# Nanobody designs against a blue copper domain protein

The target was a blue (type 1) copper domain-containing protein from Nitrososphaerota.

Target sequence: MKQTIKENTVDIVGIESPFFSPNIINVLPRQTITFDNIDGNQHTITSVKAGTIEPDGKFDSKLLAPGKKFEITLNEKGTYEYFCAVHPPMRGKIIIS

Starting nanobody, numbered sequentially along the chain: QVQLQESGGGLVQAGGSLRLSCAAAGRTSSIALVGWFRQAPGKEREFVGTMFVITGVKYYADSVKGRFIISRDNAKNTVYLQMNSLKPEDTAVYYCAAVDLYGDDNDEWDYWGQGTQVTVSS

The two are predicted to dock like this:
Amino acid sequence: MKQTIKENTVDIVGIESPFFSPNIINVLPRQTITFDNIDGNQHTITSVKAGTIEPDGKFDSKLLAPGKKFEITLNEKGTYEYFCAVHPPMRGKIIIS
Amino acid sequence: QVQLQESGGGLVQAGGSLRLSCAAAGRTSSIALVGWFRQAPGKEREFVGTMFVITGVKYYADSVKGRFIISRDNAKNTVYLQMNSLKPEDTAVYYCAAVDLYGDDNDEWDYWGQGTQVTVSS
């Protein structure tokens, strides 16, 4: 059976590498991006200033329970970094181009 | 470079309160995220709550939301965990932890305390 991969979706995989699948995603402006927590732990998707873990306020899922989804849209082109505020090594990027 | 030490643990009856302290020493100016974790006997360490130092934004595990409050005293370089309405299920060793602004690529938080025991009797 062939499984269909949903476009513009990032799976939150777990506390071991790769953490996110994909860990870098390219999306067109204004298209919905979905984060799907398929891990058994709670996580956050918290946007940060590049190269740091300082929140920049662009998006924050808050705590996202196992099996829950978080959706955003981003209008401005650029690179958006994010991480999990419970598991800081979990980091990813969104490229809007 | 940063040393964390918890205090304030002890024995308390169900329904009671305790306040834990986490004192930070050393090169503390780059600490951007602080957190509390706990580990009960025979269980894995679990997330309790985290707080960003500059913005004060906080996250709490569902099991403690509404009962536990993280706060910080900048003048004393100390983070607190106020634990209210304690239940026997809250019995654990409590750890504070911290992450530098830039973090690192290790699979863990940067700094950990040695833990303080909290025991809640029914």

Every structure and binding outcome described here was computed, not measured.

## Ile54 to Lys

Swapping Ile54 for Lys in the binder's CDR2 was predicted to boost binding. The isoleucine had made no lasting contact, whereas the lysine formed a salt bridge with the target's Glu54, probably the source of the gain. This design became the current lead.

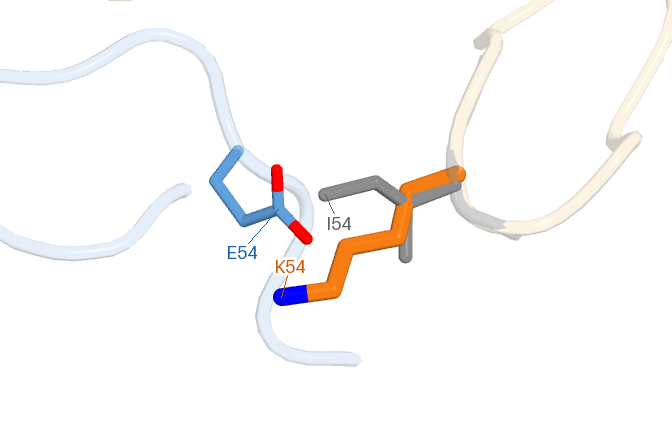
Binder Ile54 to Lys beside target Glu54, with the old side chain gray, the new one orange and the target blue. Only one of the repeated predictions is pictured each time, with dashes for its possible hydrogen bonds; some don't hold up in repeat predictions, and the text doesn't count them.

## Asp107 to Ser

Changing Asp107 to Ser in CDR3 left predicted binding about the same. Both side chains only grazed the target's Pro89, so the charge seemed to matter little here. The swap was set aside.

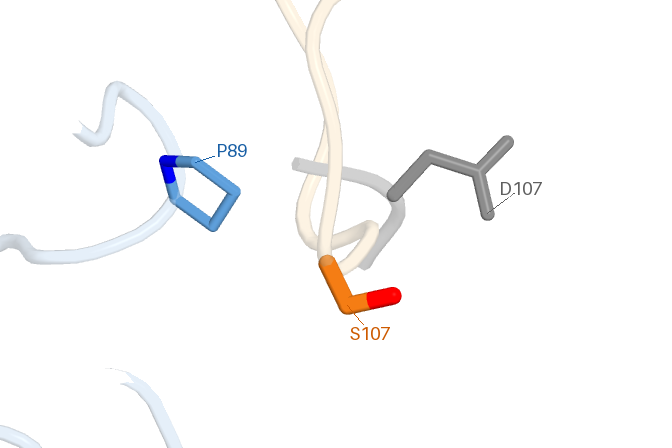
Asp107 to Ser, near target Pro89.

## Gly103 to Glu

With Gly103 changed to Glu in CDR3, the modelled interaction got weaker. Like the glycine, the glutamate only brushed the target's Arg91, forming no salt bridge. The contacts did not explain the loss, though the loop may need glycine's flexibility. Gly103 stayed.

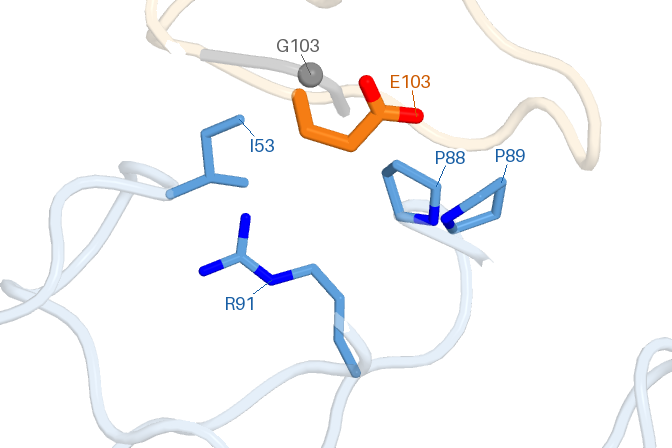
Gly103 to Glu, with target Ile53, Pro88, Pro89 and Arg91.

## Ala32 to Gly

Trimming Ala32 to Gly in CDR1 made no appreciable difference to predicted binding. The alanine had rested against the target's Ile53, which the glycine scarcely reached, so that methyl group appeared dispensable. The current lead kept alanine.

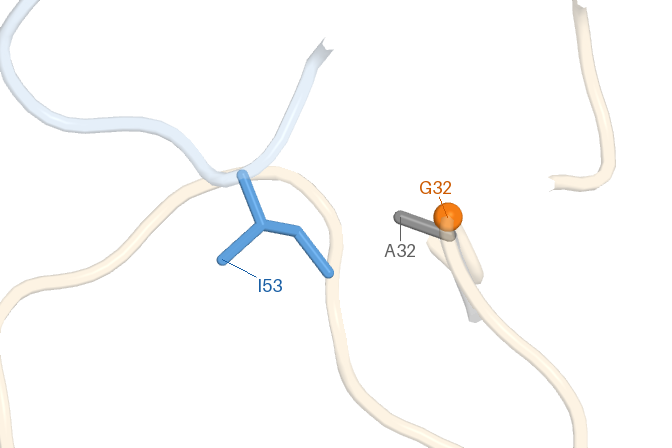
Ala32 to Gly, beside target Ile53.

## Leu33 to Ile and Asp107 to Asn

Together, Leu33 to Ile in CDR1 and Asp107 to Asn in CDR3 were predicted to diminish binding sharply, and both were dropped. Leu33 had nestled against the target's Ile53, Phe83 and Ala85, while Asp107 lay at the fringe. The new complex could not be modelled reliably. Since position 107 had tolerated serine, I suspect isoleucine's branching near the backbone, but neither swap was tested alone.

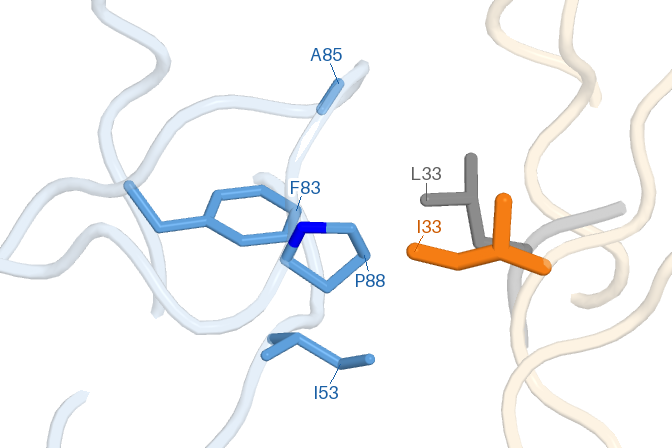
Leu33 to Ile, among target Ile53, Phe83, Ala85 and Pro88.

## Ala32 to Leu

The modelled interaction became much weaker when Ala32 was enlarged to Leu. The leucine still met the target's Ile53, but binder Leu33 lost target Ala85, and binder Leu101 lost both its contact with Thr52 and its backbone hydrogen bond to Ile53. With glycine tolerated here, the likely problem was bulk wedging the surfaces apart. The swap was discarded.

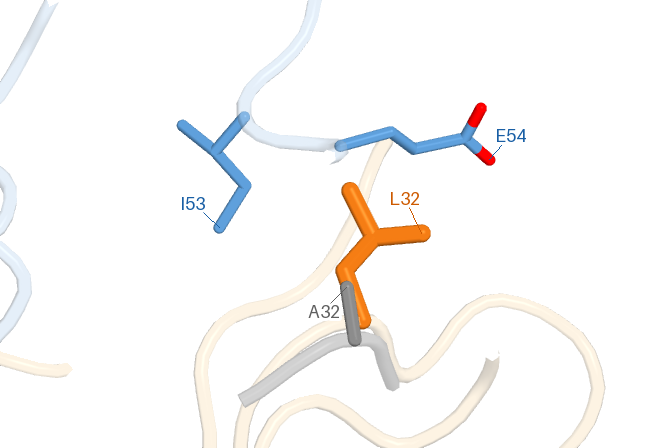
Ala32 to Leu, with target Ile53 and Glu54.

## Glu108 to Asp

Shortening Glu108 to Asp in CDR3 was predicted to boost binding. Either acid made only glancing contact with the target's Pro89, so the contacts offered no explanation; the shorter side chain may have suited the loop's shape. Asp108 joined Lys54 in the current lead.

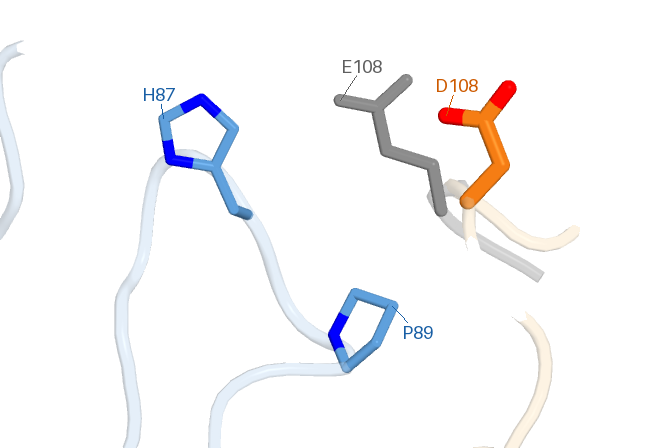
Glu108 to Asp, near target His87 and Pro89.

## Tyr59 to His

Replacing Tyr59 with His in CDR2 weakened the modelled interaction. Histidine kept the hydrogen bond to the target's Asp60 and the contacts with Thr44, Asp60 and Lys62, but no longer reached Leu63 or Ala85. Binder Thr50 and Leu101 also lost their hydrogen bonds to the target backbone. Despite a new salt bridge between binder Asp107 and target Arg91, the smaller, more polar ring seemed a poorer fit, and Tyr59 stayed.

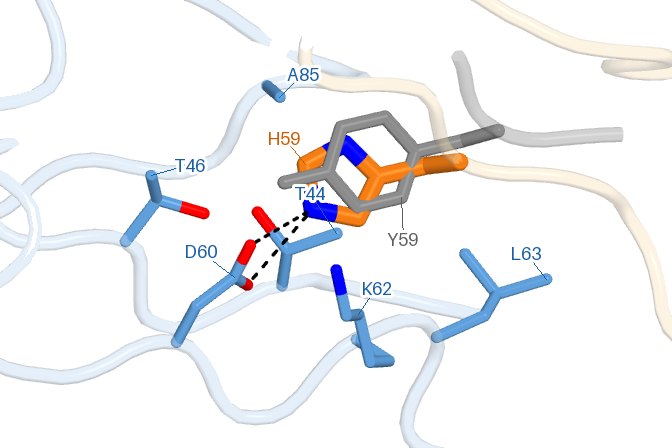
Tyr59 to His, with target Thr44, Thr46, Asp60, Lys62, Leu63 and Ala85.

## Phe52 to Ile

Phe52 to Ile, in CDR2, was predicted to diminish binding greatly. The phenyl ring had spanned the target's Pro55, Phe83 and Ala85, whereas isoleucine retained only Pro55. Being hydrophobic was apparently not enough without the ring's shape and reach, even though binder Tyr59 gained a hydrogen bond to target Thr46. The current lead stood.

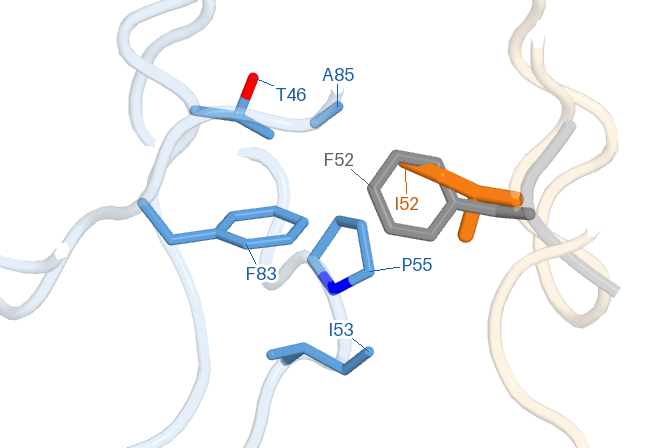
Phe52 to Ile, with target Thr46, Ile53, Pro55, Phe83 and Ala85.

## Asp100 to Tyr and Trp109 to Val

Pairing Asp100 to Tyr with Trp109 to Val in CDR3 made the modelled interaction far weaker, and neither was kept. Position 100 only skimmed the target's Ile53 before and after. Trp109 had lain against target Val86 and Pro88 and hydrogen-bonded to the Val86 backbone, while valine merely brushed Pro89.

Binder Leu33 lost target Phe83 and Ala85, and framework Phe47 lost Leu63, as new contacts formed elsewhere. Losing the indole was the likelier cause, though the pairing left that unproven.

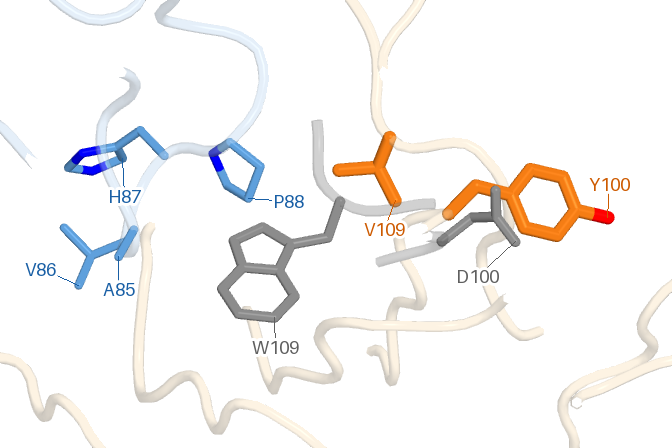
Trp109 to Val and Asp100 to Tyr, with target Ala85, Val86, His87 and Pro88.

## Asp105 to Ser

When Asp105 in CDR3 became Ser, the modelled interaction got stronger. The aspartate had no persistent contact, and the serine only just reached the target's Pro89, while binder Phe52 picked up target Thr46. Removing a charge from this acidic loop may have helped the binder settle. Ser105 was carried into the current lead.

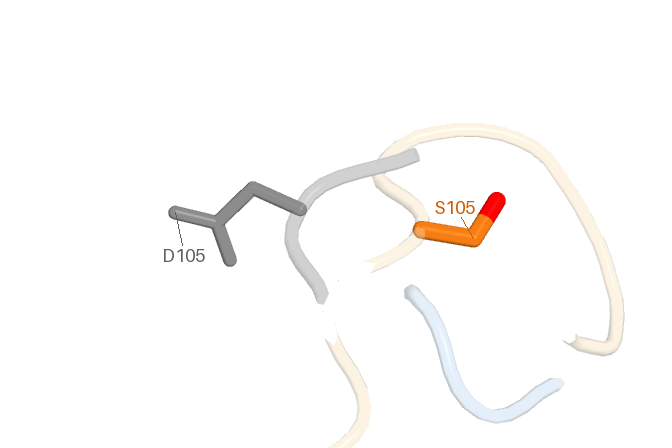
Asp105 to Ser, with the old binder laid onto the new pose and no target residue close enough to draw.

## Leu101 to Met

Swapping Leu101 for Met in CDR3 was predicted to diminish binding. Methionine preserved the contacts with the target's Thr52 and Glu54 and the backbone hydrogen bond to Ile53, so no lost contact accounted for the result. Its more flexible chain may have been costlier to hold in place. Leucine was retained.

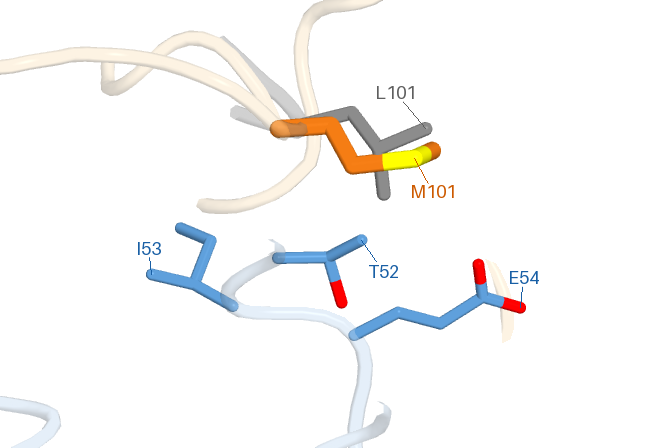
Leu101 to Met, with target Thr52, Ile53 and Glu54.

## Phe52 to Ser

A much weaker modelled interaction followed the swap of Phe52 to Ser. Of the target's Thr46, Pro55, Phe83 and Ala85, serine contacted only Pro55, presumably leaving a largely nonpolar patch unfilled. Binder Tyr59 again gained a hydrogen bond to Thr46, without making up the loss. Phe52 stayed.

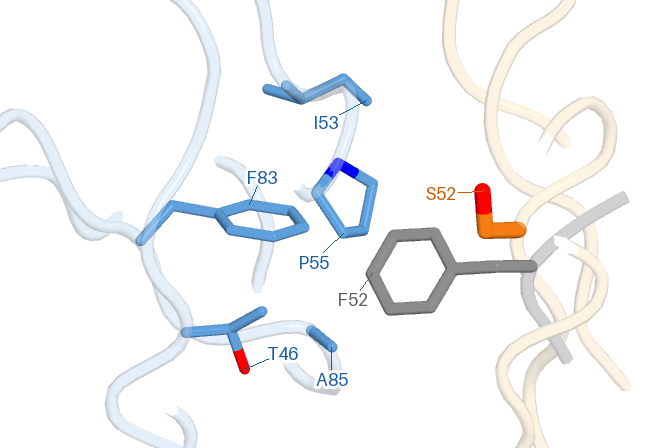
Phe52 to Ser, with target Thr46, Ile53, Pro55, Phe83 and Ala85.

## Val99 to Phe

Val99 to Phe, in CDR3, was predicted to diminish binding. The ring kept valine's contacts with the target's Ile53 and Pro88 and added Pro89, but binder Phe52 lost target Thr46. The extra bulk may have nudged the binder out of its best fit, and the swap was not kept.

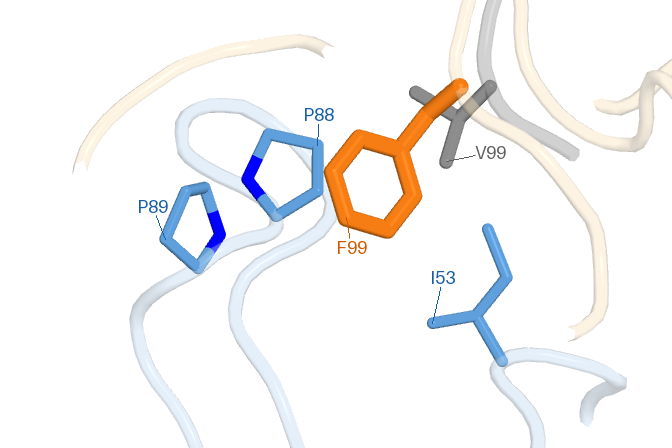
Val99 to Phe, with target Ile53, Pro88 and Pro89.

## Phe52 to Arg and Tyr59 to Leu

Combining Phe52 to Arg with Tyr59 to Leu greatly weakened the modelled interaction. Arginine formed a salt bridge with the target's Asp60 but kept only Pro55 of the old ring's partners. Leucine touched only target Leu63, giving up the tyrosine's broad footprint and its hydrogen bond to Asp60. Binder Thr50 also lost its bond to the target's Ala85 backbone. The blame could not be divided, and both swaps were dropped.

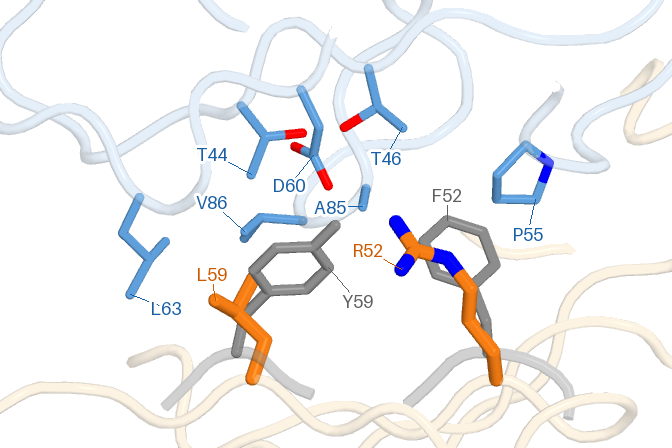
Tyr59 to Leu and Phe52 to Arg, with target Thr44, Thr46, Pro55, Asp60, Leu63, Ala85 and Val86.

## Phe52 to Tyr

Changing Phe52 to Tyr was predicted to diminish binding severely. Tyrosine kept the target's Pro55 and Phe83 and hydrogen-bonded to the Ile53 backbone, but lost Thr46 and Ala85. Accommodating the hydroxyl probably displaced the ring, suggesting a site closely matched to phenylalanine. The current lead was unchanged.

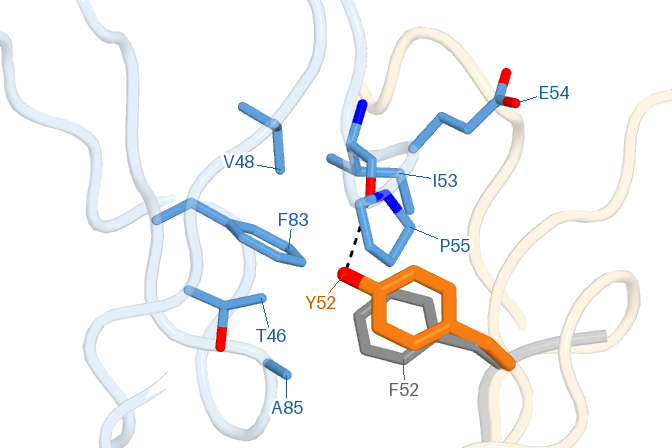
Phe52 to Tyr, with target residues including Thr46, Ile53, Pro55, Phe83 and Ala85.

## Asp104 to Phe and Asp107 to Ser

Made together in CDR3, Asp104 to Phe and Asp107 to Ser were predicted to boost binding, and both were kept. Position 104 had no stable target contact with either residue, and position 107 still only grazed the target's Pro89, so the contacts left the gain unexplained. Ser107 alone had been neutral, which hinted at a role for Phe104, but that comparison involved an earlier lead.

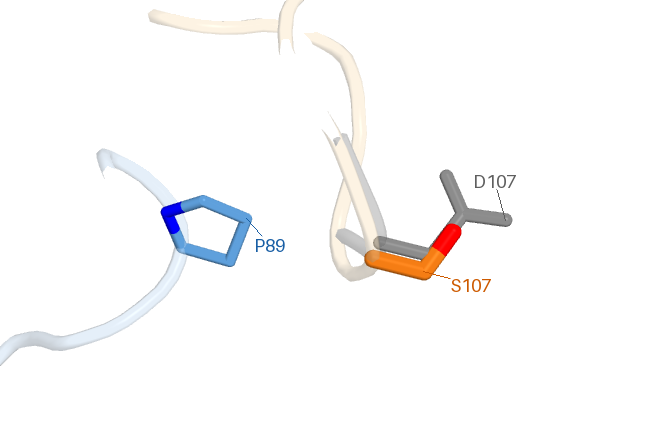
Asp107 to Ser, beside target Pro89.

## The final design

The best design carried Ile54 to Lys, Asp104 to Phe, Asp105 to Ser, Asp107 to Ser and Glu108 to Asp. Its interface was modelled with confidence, and its predicted binding was far stronger than the starting nanobody's.

Final sequence: QVQLQESGGGLVQAGGSLRLSCAAAGRTSSIALVGWFRQAPGKEREFVGTMFVKTGVKYYADSVKGRFIISRDNAKNTVYLQMNSLKPEDTAVYYCAAVDLYGFSNSDWDYWGQGTQVTVSS

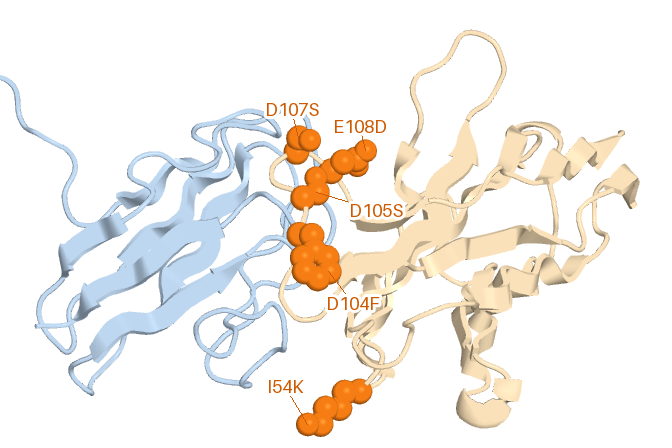
The whole final complex, with the target pale blue, the binder pale orange and side chains that differ from the start as orange spheres.

## What this target wants from a binder

The predictions favored a closely fitted, largely hydrophobic core. Binder position 52 needed phenylalanine against the target's Thr46, Pro55, Phe83 and Ala85, and position 59 did best with tyrosine, covering Leu63 and Ala85 while hydrogen-bonding to Asp60. Binder Leu33, Val99 and Leu101 surrounded target Ile53, with Leu101 also bonding to its backbone. Binder Trp109 lay against target Val86 and Pro88 and, like Leu33, seemed worth preserving, though both were changed only in paired swaps. Binder Phe47 and Thr50 contributed contacts but were never varied.

The predicted gains came around that core: a binder lysine at 54 facing target Glu54, aspartate at 108, and fewer acidic residues across 104, 105 and 107, although charge was not shown to be the reason. The models argued against bulk at binder positions 32 and 99, methionine at 101, glutamate in place of Gly103, and trading the fit of the aromatic rings for a new hydrogen bond or salt bridge.